# Tuning a nanobody against a CdiI immunity domain

The target is a CdiI immunity protein domain-containing protein from Actinomycetes, and the sequence here may be just one domain of it. The site is a patch of helices and loops rich in acidic side chains. Nothing here is measured: structures and binding effects are all computational predictions.

Target sequence: MHTQITYLASSYFHQDYDLEADSPLGVVELFRESEEPATAQALAAEITTLLASPDATEDRLAEIWLDEAQAAYDPRRDGVSVRDWLSQVAGALS

Starting nanobody: EVQLQASGGGFVQPGGSLRLSCAASGSITSFPSVGWFRQAPGKEREFVSAIFVRRSDKSYYADSVKGRFTISRDNSKNTVYLQMNSLRAEDTATYYCAPRAASRYGYSSEYWGQGTQVTVSS

Modelled complex:
Amino acid sequence: MHTQITYLASSYFHQDYDLEADSPLGVVELFRESEEPATAQALAAEITTLLASPDATEDRLAEIWLDEAQAAYDPRRDGVSVRDWLSQVAGALS
Amino acid sequence: EVQLQASGGGFVQPGGSLRLSCAASGSITSFPSVGWFRQAPGKEREFVSAIFVRRSDKSYYADSVKGRFTISRDNSKNTVYLQMNSLRAEDTATYYCAPRAASRYGYSSEYWGQGTQVTVSS
Repeated sequence: MHTQITYLASSYFHQDYDLEADSPLGVVELFRESEEPATAQALAAEITTLLASPDATEDRLAEIWLDEAQAAYDPRRDGVSVRDWLSQVAGALS
Repeated sequence: EVQLQASGGGFVQPGGSLRLSCAASGSITSFPSVGWFRQAPGKEREFVSAIFVRRSDKSYYADSVKGRFTISRDNSKNTVYLQMNSLRAEDTATYYCAPRAASRYGYSSEYWGQGTQVTVSS
């Protein structure tokens, strides 16, 4: 279960996310501004653990972000793999 | 589970004003943000406005309502408000308040309760 990733996706990458920021990383900044620092740290740690997993294939990461977490943003539309996207998210929270 | 209930709708002439209320059954900060949405008969539900209710208080508006509608919050009353000025016939809809949630199927009326009817007609 990917509790913090699901929270980011469901609460911030909703169907109207692009009305709230000029870019997908701008949405992550809104998350950082709105949430307690411990929540952002938990999200970054969860992502880091996920990306280190031997099971973290691109197909599995896409399933987690798009199908399980139901994010309305698909990074592949921007030519960014889901792996690279999640890495960018963790970097923005550090 | 904290629920949100919209109220304050009514009948108003074009150019008139109404204030809608979105009251939480518990702490409004159970959600990071609260949004207003509307649906007219035969149309898809559309985003109207949203406000962050925790550390941030940033607010956002659909282009169709910018400059006419103002969203605000009062966390001591666990309530979000939508002040609607310069109302037009196209603002006629059922208005719902709900936490923002990402889902291809997450905007069903079950999540947003019964809503409150706003009718703008001369």

Numbering is sequential along each chain, not an antibody scheme. The nanobody's CDR2 loop faces target Leu30 and Ser34 to Glu36, while CDR3 and the framework meet His14, Leu19 and Glu20. Every swap is in the nanobody, and each mutant is built on and compared with the current lead, the best design so far.

## CDR2 and the middle of CDR3

The first mutant combines p.Ser56Thr and p.Ser103Arg. Ser56 rests against target Ser34, while Ser103 has no steady partner. Binding under these swaps is predicted to improve, and this becomes the current lead. Thr56 keeps the Ser34 contact and Arg103 grazes target Gln15. An extra methyl group or a longer reach could help, but the two effects cannot be separated.

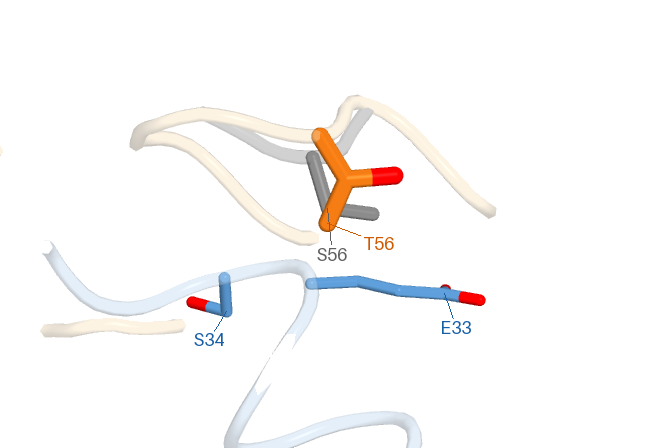
p.Ser56Thr beside target Glu33 and Ser34, with the old side chain gray, the new one orange and the target blue. Each close-up shows one of several predicted models, with close polar atoms joined by dashes; the text goes by what most predictions agree on, which may be fewer bonds.

Next come p.Ala50Leu and p.Thr56Gln. Ala50 brushes target Glu20, and Thr56 leans on Ser34. Predicted binding is greatly diminished, and no reliable complex emerges. Both side chains grow, so crowding is a plausible cause.

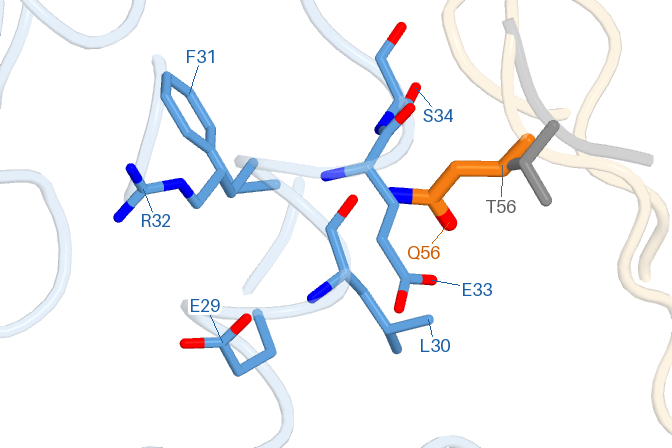
p.Thr56Gln overlaid on the lead's pose, near target Leu30, Glu33 and Ser34.

Arg54 hydrogen-bonds to target Tyr7 and forms a salt bridge with Glu35, while Arg103 skims Gln15. Together, p.Arg54Ile and p.Arg103Asp are expected to weaken binding. The nanobody shifts, leaving Ile54 only just touching target Ser34 and Asp103 grazing Ser10, Ser11 and His14. Isoleucine cannot make arginine's polar bonds, which may account for the decline.

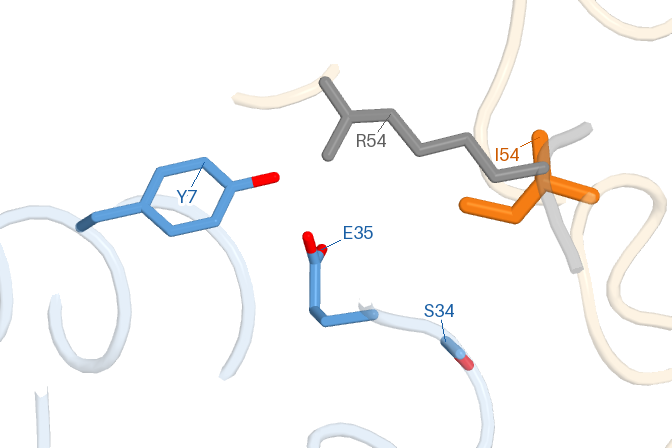
p.Arg54Ile with target Tyr7, Ser34 and Glu35.

On its own, p.Arg103Lys keeps the charge of the residue that brushes target Gln15. Binding is predicted to be roughly preserved, and the lead keeps arginine. Lys103 lies against target Gln70 and hydrogen-bonds to its backbone, apparently an even trade.

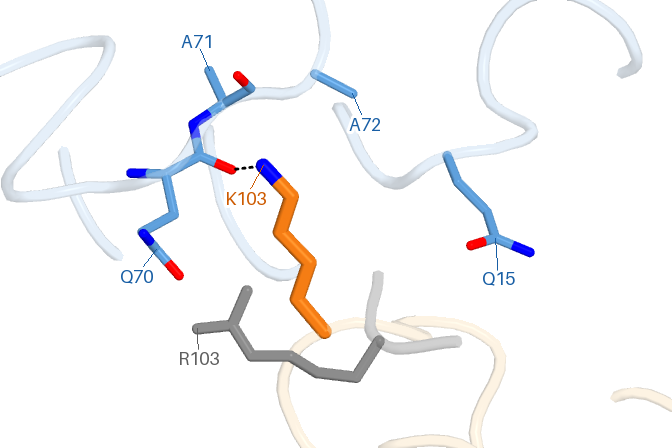
p.Arg103Lys with target Gln15 and Gln70.

## CDR1 and CDR2 around Tyr12 and Ser34

Here p.Pro32Asp and p.Thr56Pro are examined. Pro32 in CDR1 sits against target Tyr12, and Thr56 against Ser34. Predicted binding falls sharply, with no trustworthy placement of the nanobody. Aspartate may suit an aromatic neighbor poorly, or the new proline may distort CDR2.

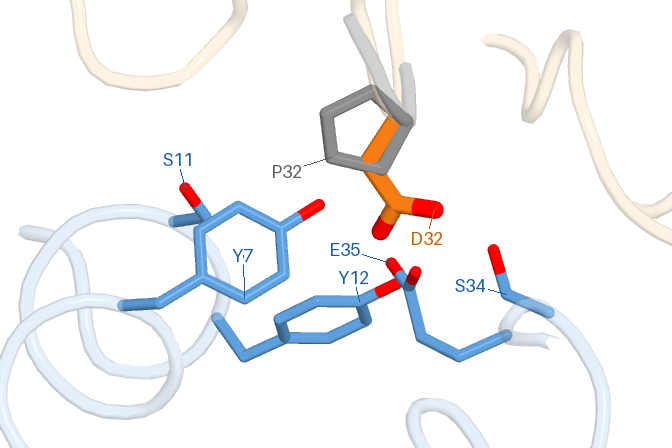
p.Pro32Asp overlaid on the lead's pose, near target Tyr7, Ser11 and Tyr12.

Arg55 lies along target Ser34 to Glu36, bonding to the Glu35 backbone and pairing with the Glu36 charge; Ala50 grazes Glu20. The swaps p.Ala50Pro and p.Arg55Thr are expected to weaken binding. In a shifted pose, Pro50 presses on target Glu20 and Thr55 bonds to the Glu33 backbone, but nanobody Arg54 loses Tyr7. Threonine may be too short to stand in for arginine.

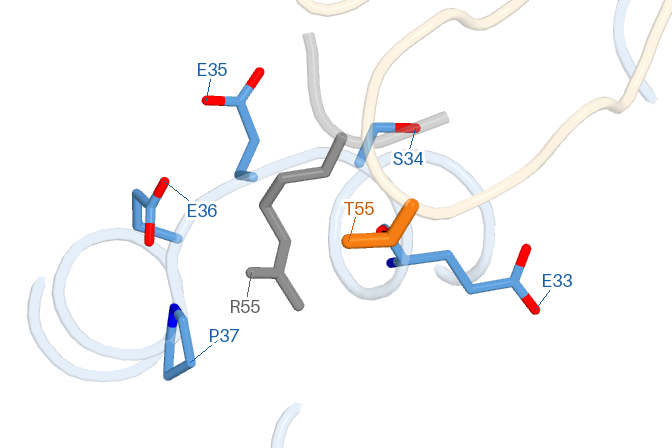
p.Arg55Thr along target Glu33 to Pro37.

## CDR3 at His14

Arg100 touches target His14 and forms salt bridges with Asp16 and Glu20, whereas Gly106 has no lasting contact. Binding under p.Arg100Asn and p.Gly106Ser is predicted to improve, and both enter the current lead. Asn100 hydrogen-bonds to target His14 and Glu20, while Ser106 still finds no partner. Nanobody Arg103 takes over Asp16, and Tyr60 gains Leu19 and the Glu20 side chain. A smaller residue at 100 may let its neighbors settle, though Ser106 could contribute.

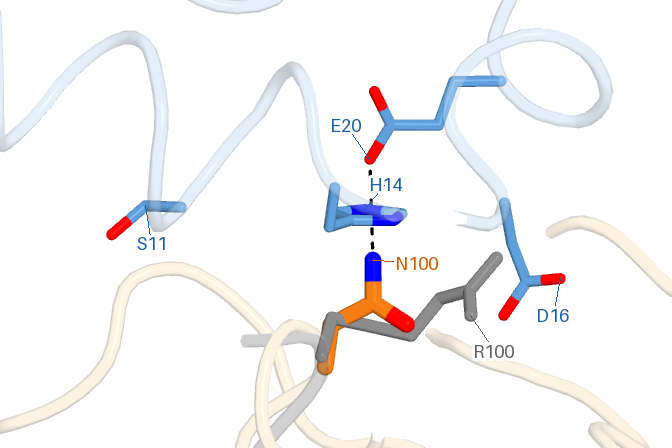
p.Arg100Asn with target His14, Asp16 and Glu20.

## The face from Tyr7 to Glu36

The next mutant carries p.Pro32Leu and p.Arg54Ser, replacing the partner of target Tyr12 and the link to Tyr7 and Glu35. Predicted binding is greatly diminished, and the binding pose becomes uncertain. Serine probably cannot span Arg54's distance, and leucine may also reshape CDR1.

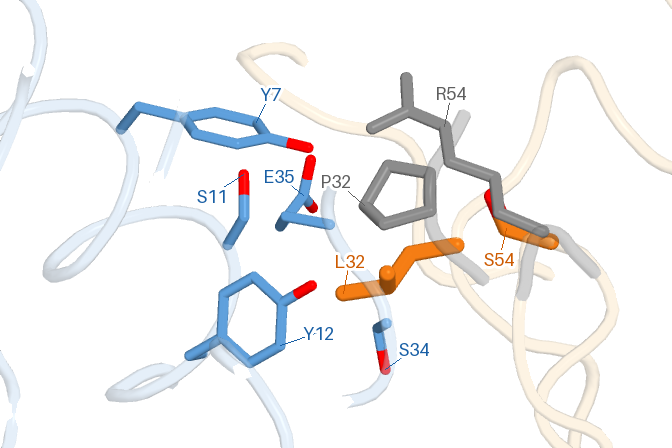
p.Pro32Leu and p.Arg54Ser with target Tyr7, Tyr12 and Glu35.

Besides its salt bridge to target Glu36, Arg55 bonds to the backbone at Ser34 and Glu35. Alone, p.Arg55Gln is expected to weaken binding severely. Gln55 merely rests on Glu35, and as the nanobody moves, its Phe47 loses Asp16 and Leu19 and its Lys58 loses Leu30. Arginine's length and charge seem to steady the whole interface.

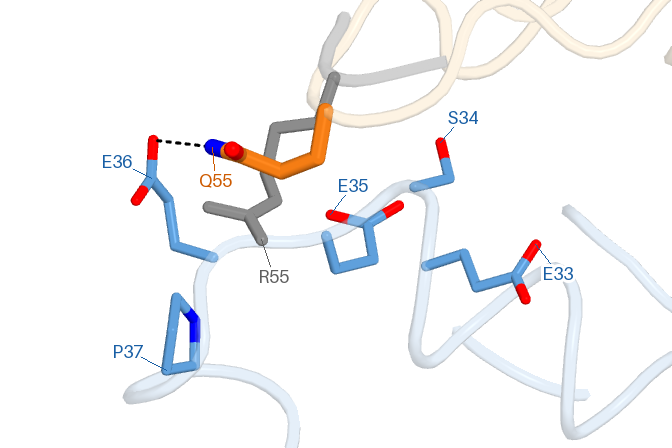
p.Arg55Gln along target Glu33 to Pro37.

With p.Pro32Leu and p.Arg55Ser, the residues against target Tyr12 and Ser34 to Glu36 change together. Binding is predicted to be badly impaired, and no dependable pose is found. Losing Arg55 could be enough, so the cost of Leu32 remains unknown.

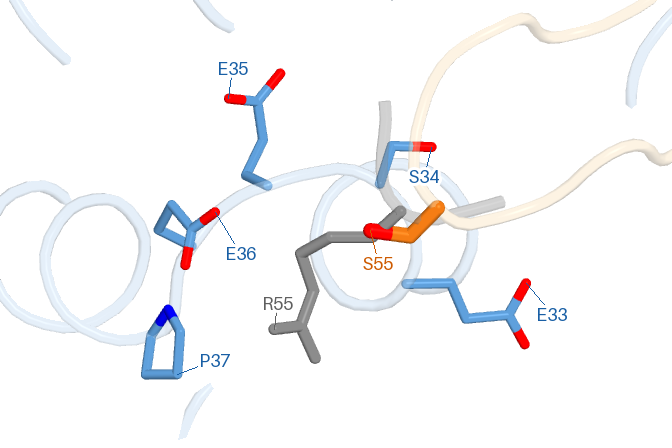
p.Arg55Ser along target Glu33 to Pro37.

## Around Leu30 and Glu20

Here p.Phe52Tyr and p.Lys58Glu are examined. Phe52 nestles among target Tyr12, Glu20, Leu30 and Ser34, and Lys58 lies on Leu30. Predicted binding is diminished. Tyr52 adds a hydrogen bond to Glu20 and Glu58 still touches Leu30, so the contacts offer little explanation. Burying a hydroxyl or bringing negative charge to an acidic surface may be the cost.

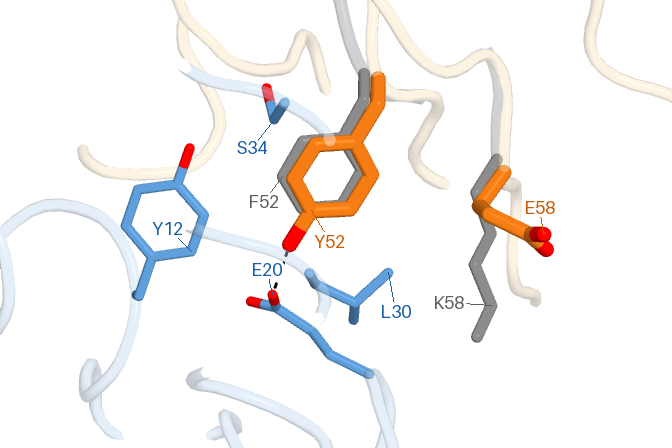
p.Phe52Tyr and p.Lys58Glu with target Tyr12, Glu20, Leu30 and Ser34.

Thr56 touches target Ser34, and Asn100 bonds to His14 and Glu20. Restoring the starting residues with p.Thr56Ser and p.Asn100Arg is expected to weaken binding. Ser56 keeps Ser34 and Arg100 regains its salt bridges, but nanobody Tyr60 loses Leu19 and its bond to Glu20. Arginine may compete with Tyr60 for that glutamate.

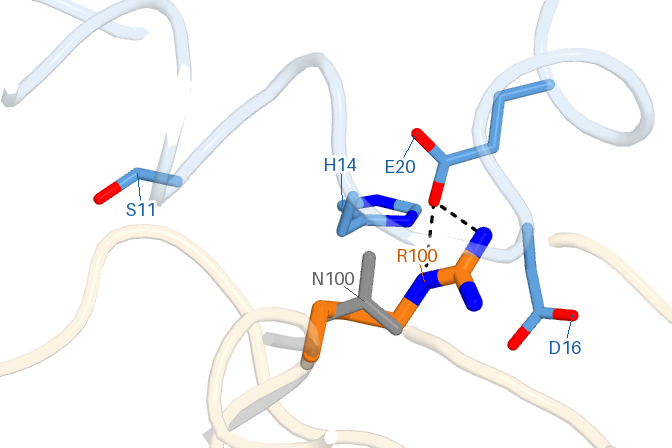
p.Asn100Arg with target His14, Asp16 and Glu20.

## The arginine pair and position 100

Now p.Arg54Ile appears alone, at the residue bonded to target Tyr7 and Glu35. Binding is predicted to be severely impaired, with no credible docked arrangement. This isolates Arg54, whose polar bonds likely anchor CDR2. The contacts do not explain why the earlier pairing with Asp103, on a different lead, suffers less.

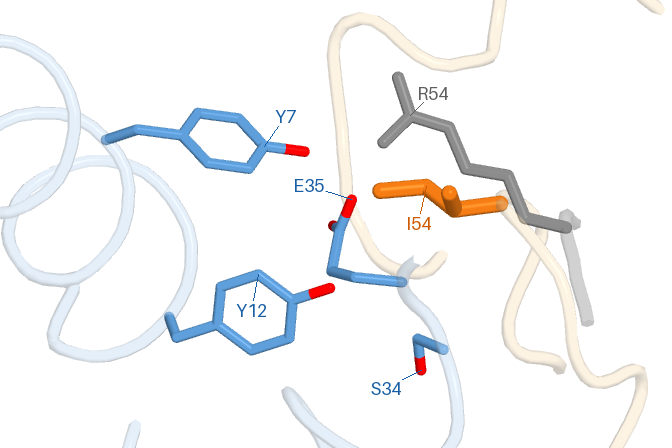
p.Arg54Ile with target Tyr7, Tyr12, Ser34 and Glu35.

Next, p.Asn100Pro replaces the side chain that hydrogen-bonds to target His14 and Glu20. Predicted binding is enhanced, making this the current lead. Pro100 simply sits against His14. The hydrogen bonds appear dispensable, and the ring may help by stiffening CDR3.

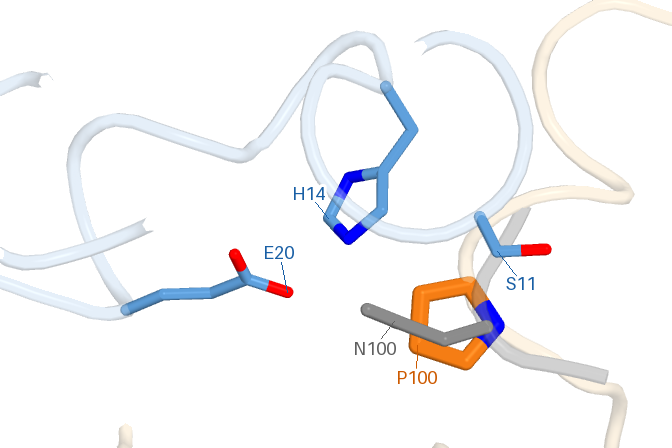
p.Asn100Pro with target Ser11, His14 and Glu20.

Arg55 holds the target backbone at Ser34 and Glu35 and touches Glu36, while Lys58 covers Leu30. The pair p.Arg55Tyr and p.Lys58Gly is expected to weaken binding drastically. No convincing complex forms. Tyrosine probably mimics arginine poorly, and glycine leaves no side chain for Leu30.

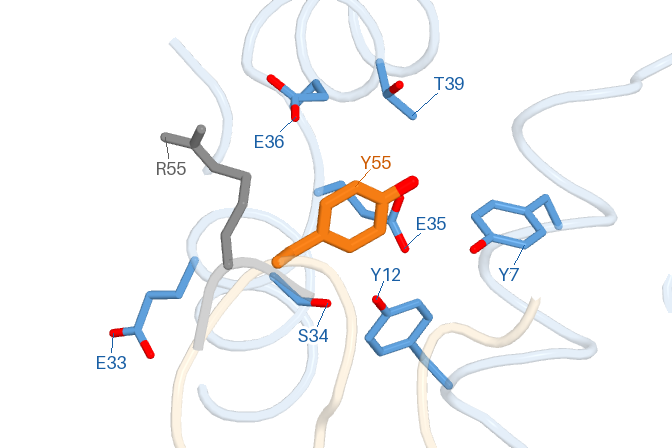
p.Arg55Tyr overlaid on the lead's pose, near target Glu33 to Glu36.

## CDR3 at Gln15 and Asp16

Thr56 now touches target Glu33 and Ser34, and Arg103 lies on Gln15 with a salt bridge to Asp16. Binding under p.Thr56Ser and p.Arg103Ser is predicted to be greatly impaired. The serines keep Ser34 and Gln15 but lose Glu33 and Asp16. Shortening both may leave too little contact, although the drop is large for such modest changes.

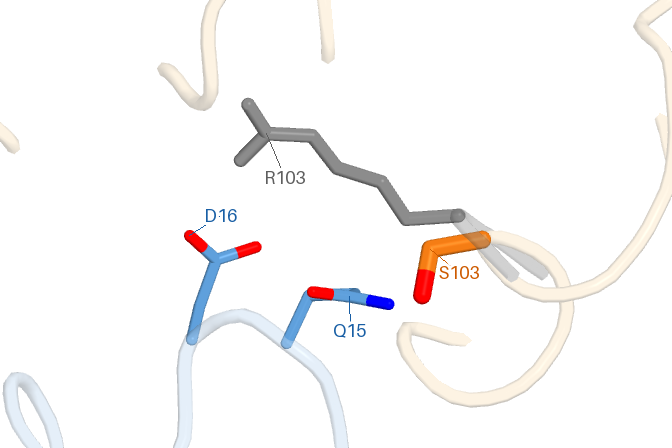
p.Arg103Ser with target Gln15 and Asp16.

Here p.Arg103Lys and p.Arg104Pro are examined. Arg103 engages target Gln15 and Asp16, while Arg104 rests on Ser10 and bonds to the backbone of Ser10 and Gln70. Predicted binding is diminished. Lys103 bonds to Gln15 through its own backbone, and Pro104 only grazes that residue. Since lysine is tolerated in an earlier lead, losing Arg104 is the likelier cause.

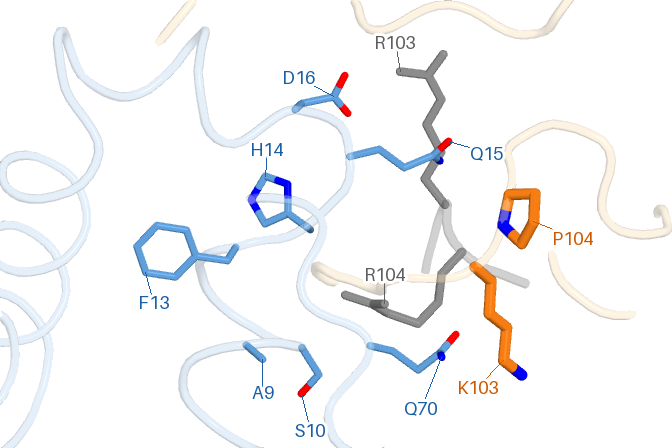
p.Arg104Pro and p.Arg103Lys with target Ser10, Gln15, Asp16 and Gln70.

The swaps p.Thr56Ser and p.Arg103Glu alter the residues touching target Glu33 and Ser34, and Gln15 and Asp16. They are expected to leave binding about as is, and the lead stands. Ser56 keeps Ser34, and Glu103 lies on Gln15 despite the like charge of nearby Asp16. This mutant differs from the double serine only at 103, suggesting that length matters more there than charge.

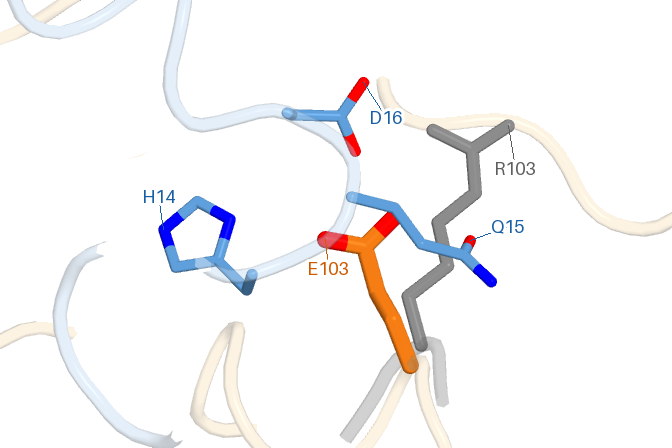
p.Arg103Glu with target His14, Gln15 and Asp16.

## What this target wants

The best design carries p.Ser56Thr, p.Arg100Pro, p.Ser103Arg and p.Gly106Ser. It is predicted to bind far better than the start, with a confidently modelled interface.

Final nanobody: EVQLQASGGGFVQPGGSLRLSCAASGSITSFPSVGWFRQAPGKEREFVSAIFVRRTDKSYYADSVKGRFTISRDNSKNTVYLQMNSLRAEDTATYYCAPPAARRYSYSSEYWGQGTQVTVSS

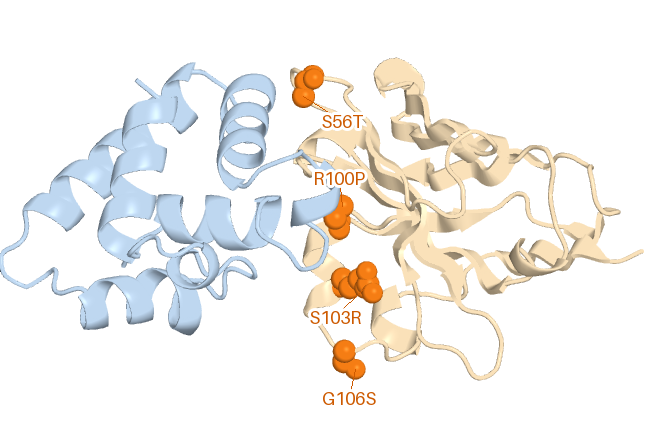
The final complex, target pale blue and nanobody pale orange, with side chains that differ from the start as orange spheres.

The predictions most clearly favor arginine at nanobody positions 54 and 55, the first reaching target Tyr7 and Glu35, the second following Ser34 to Glu36. In CDR3 they favor proline at 100 against His14, a long side chain at 103 beside Gln15, and probably arginine at 104 for the Ser10 and Gln70 backbone.

Nanobody Phe47 and Tyr60 cover target Leu19 in the model, while Pro32, Phe52 and Lys58 cover Tyr12 and Leu30. These last three change only in paired swaps, so the case for keeping them is less certain. Position 56 seems to suit a small residue, threonine or serine.

The predictions argue against replacing either CDR2 arginine and, more tentatively, against enlarging 50 and 56 together or returning to serine at 103. Acidic as this site is, an extra salt bridge does not guarantee better predicted binding.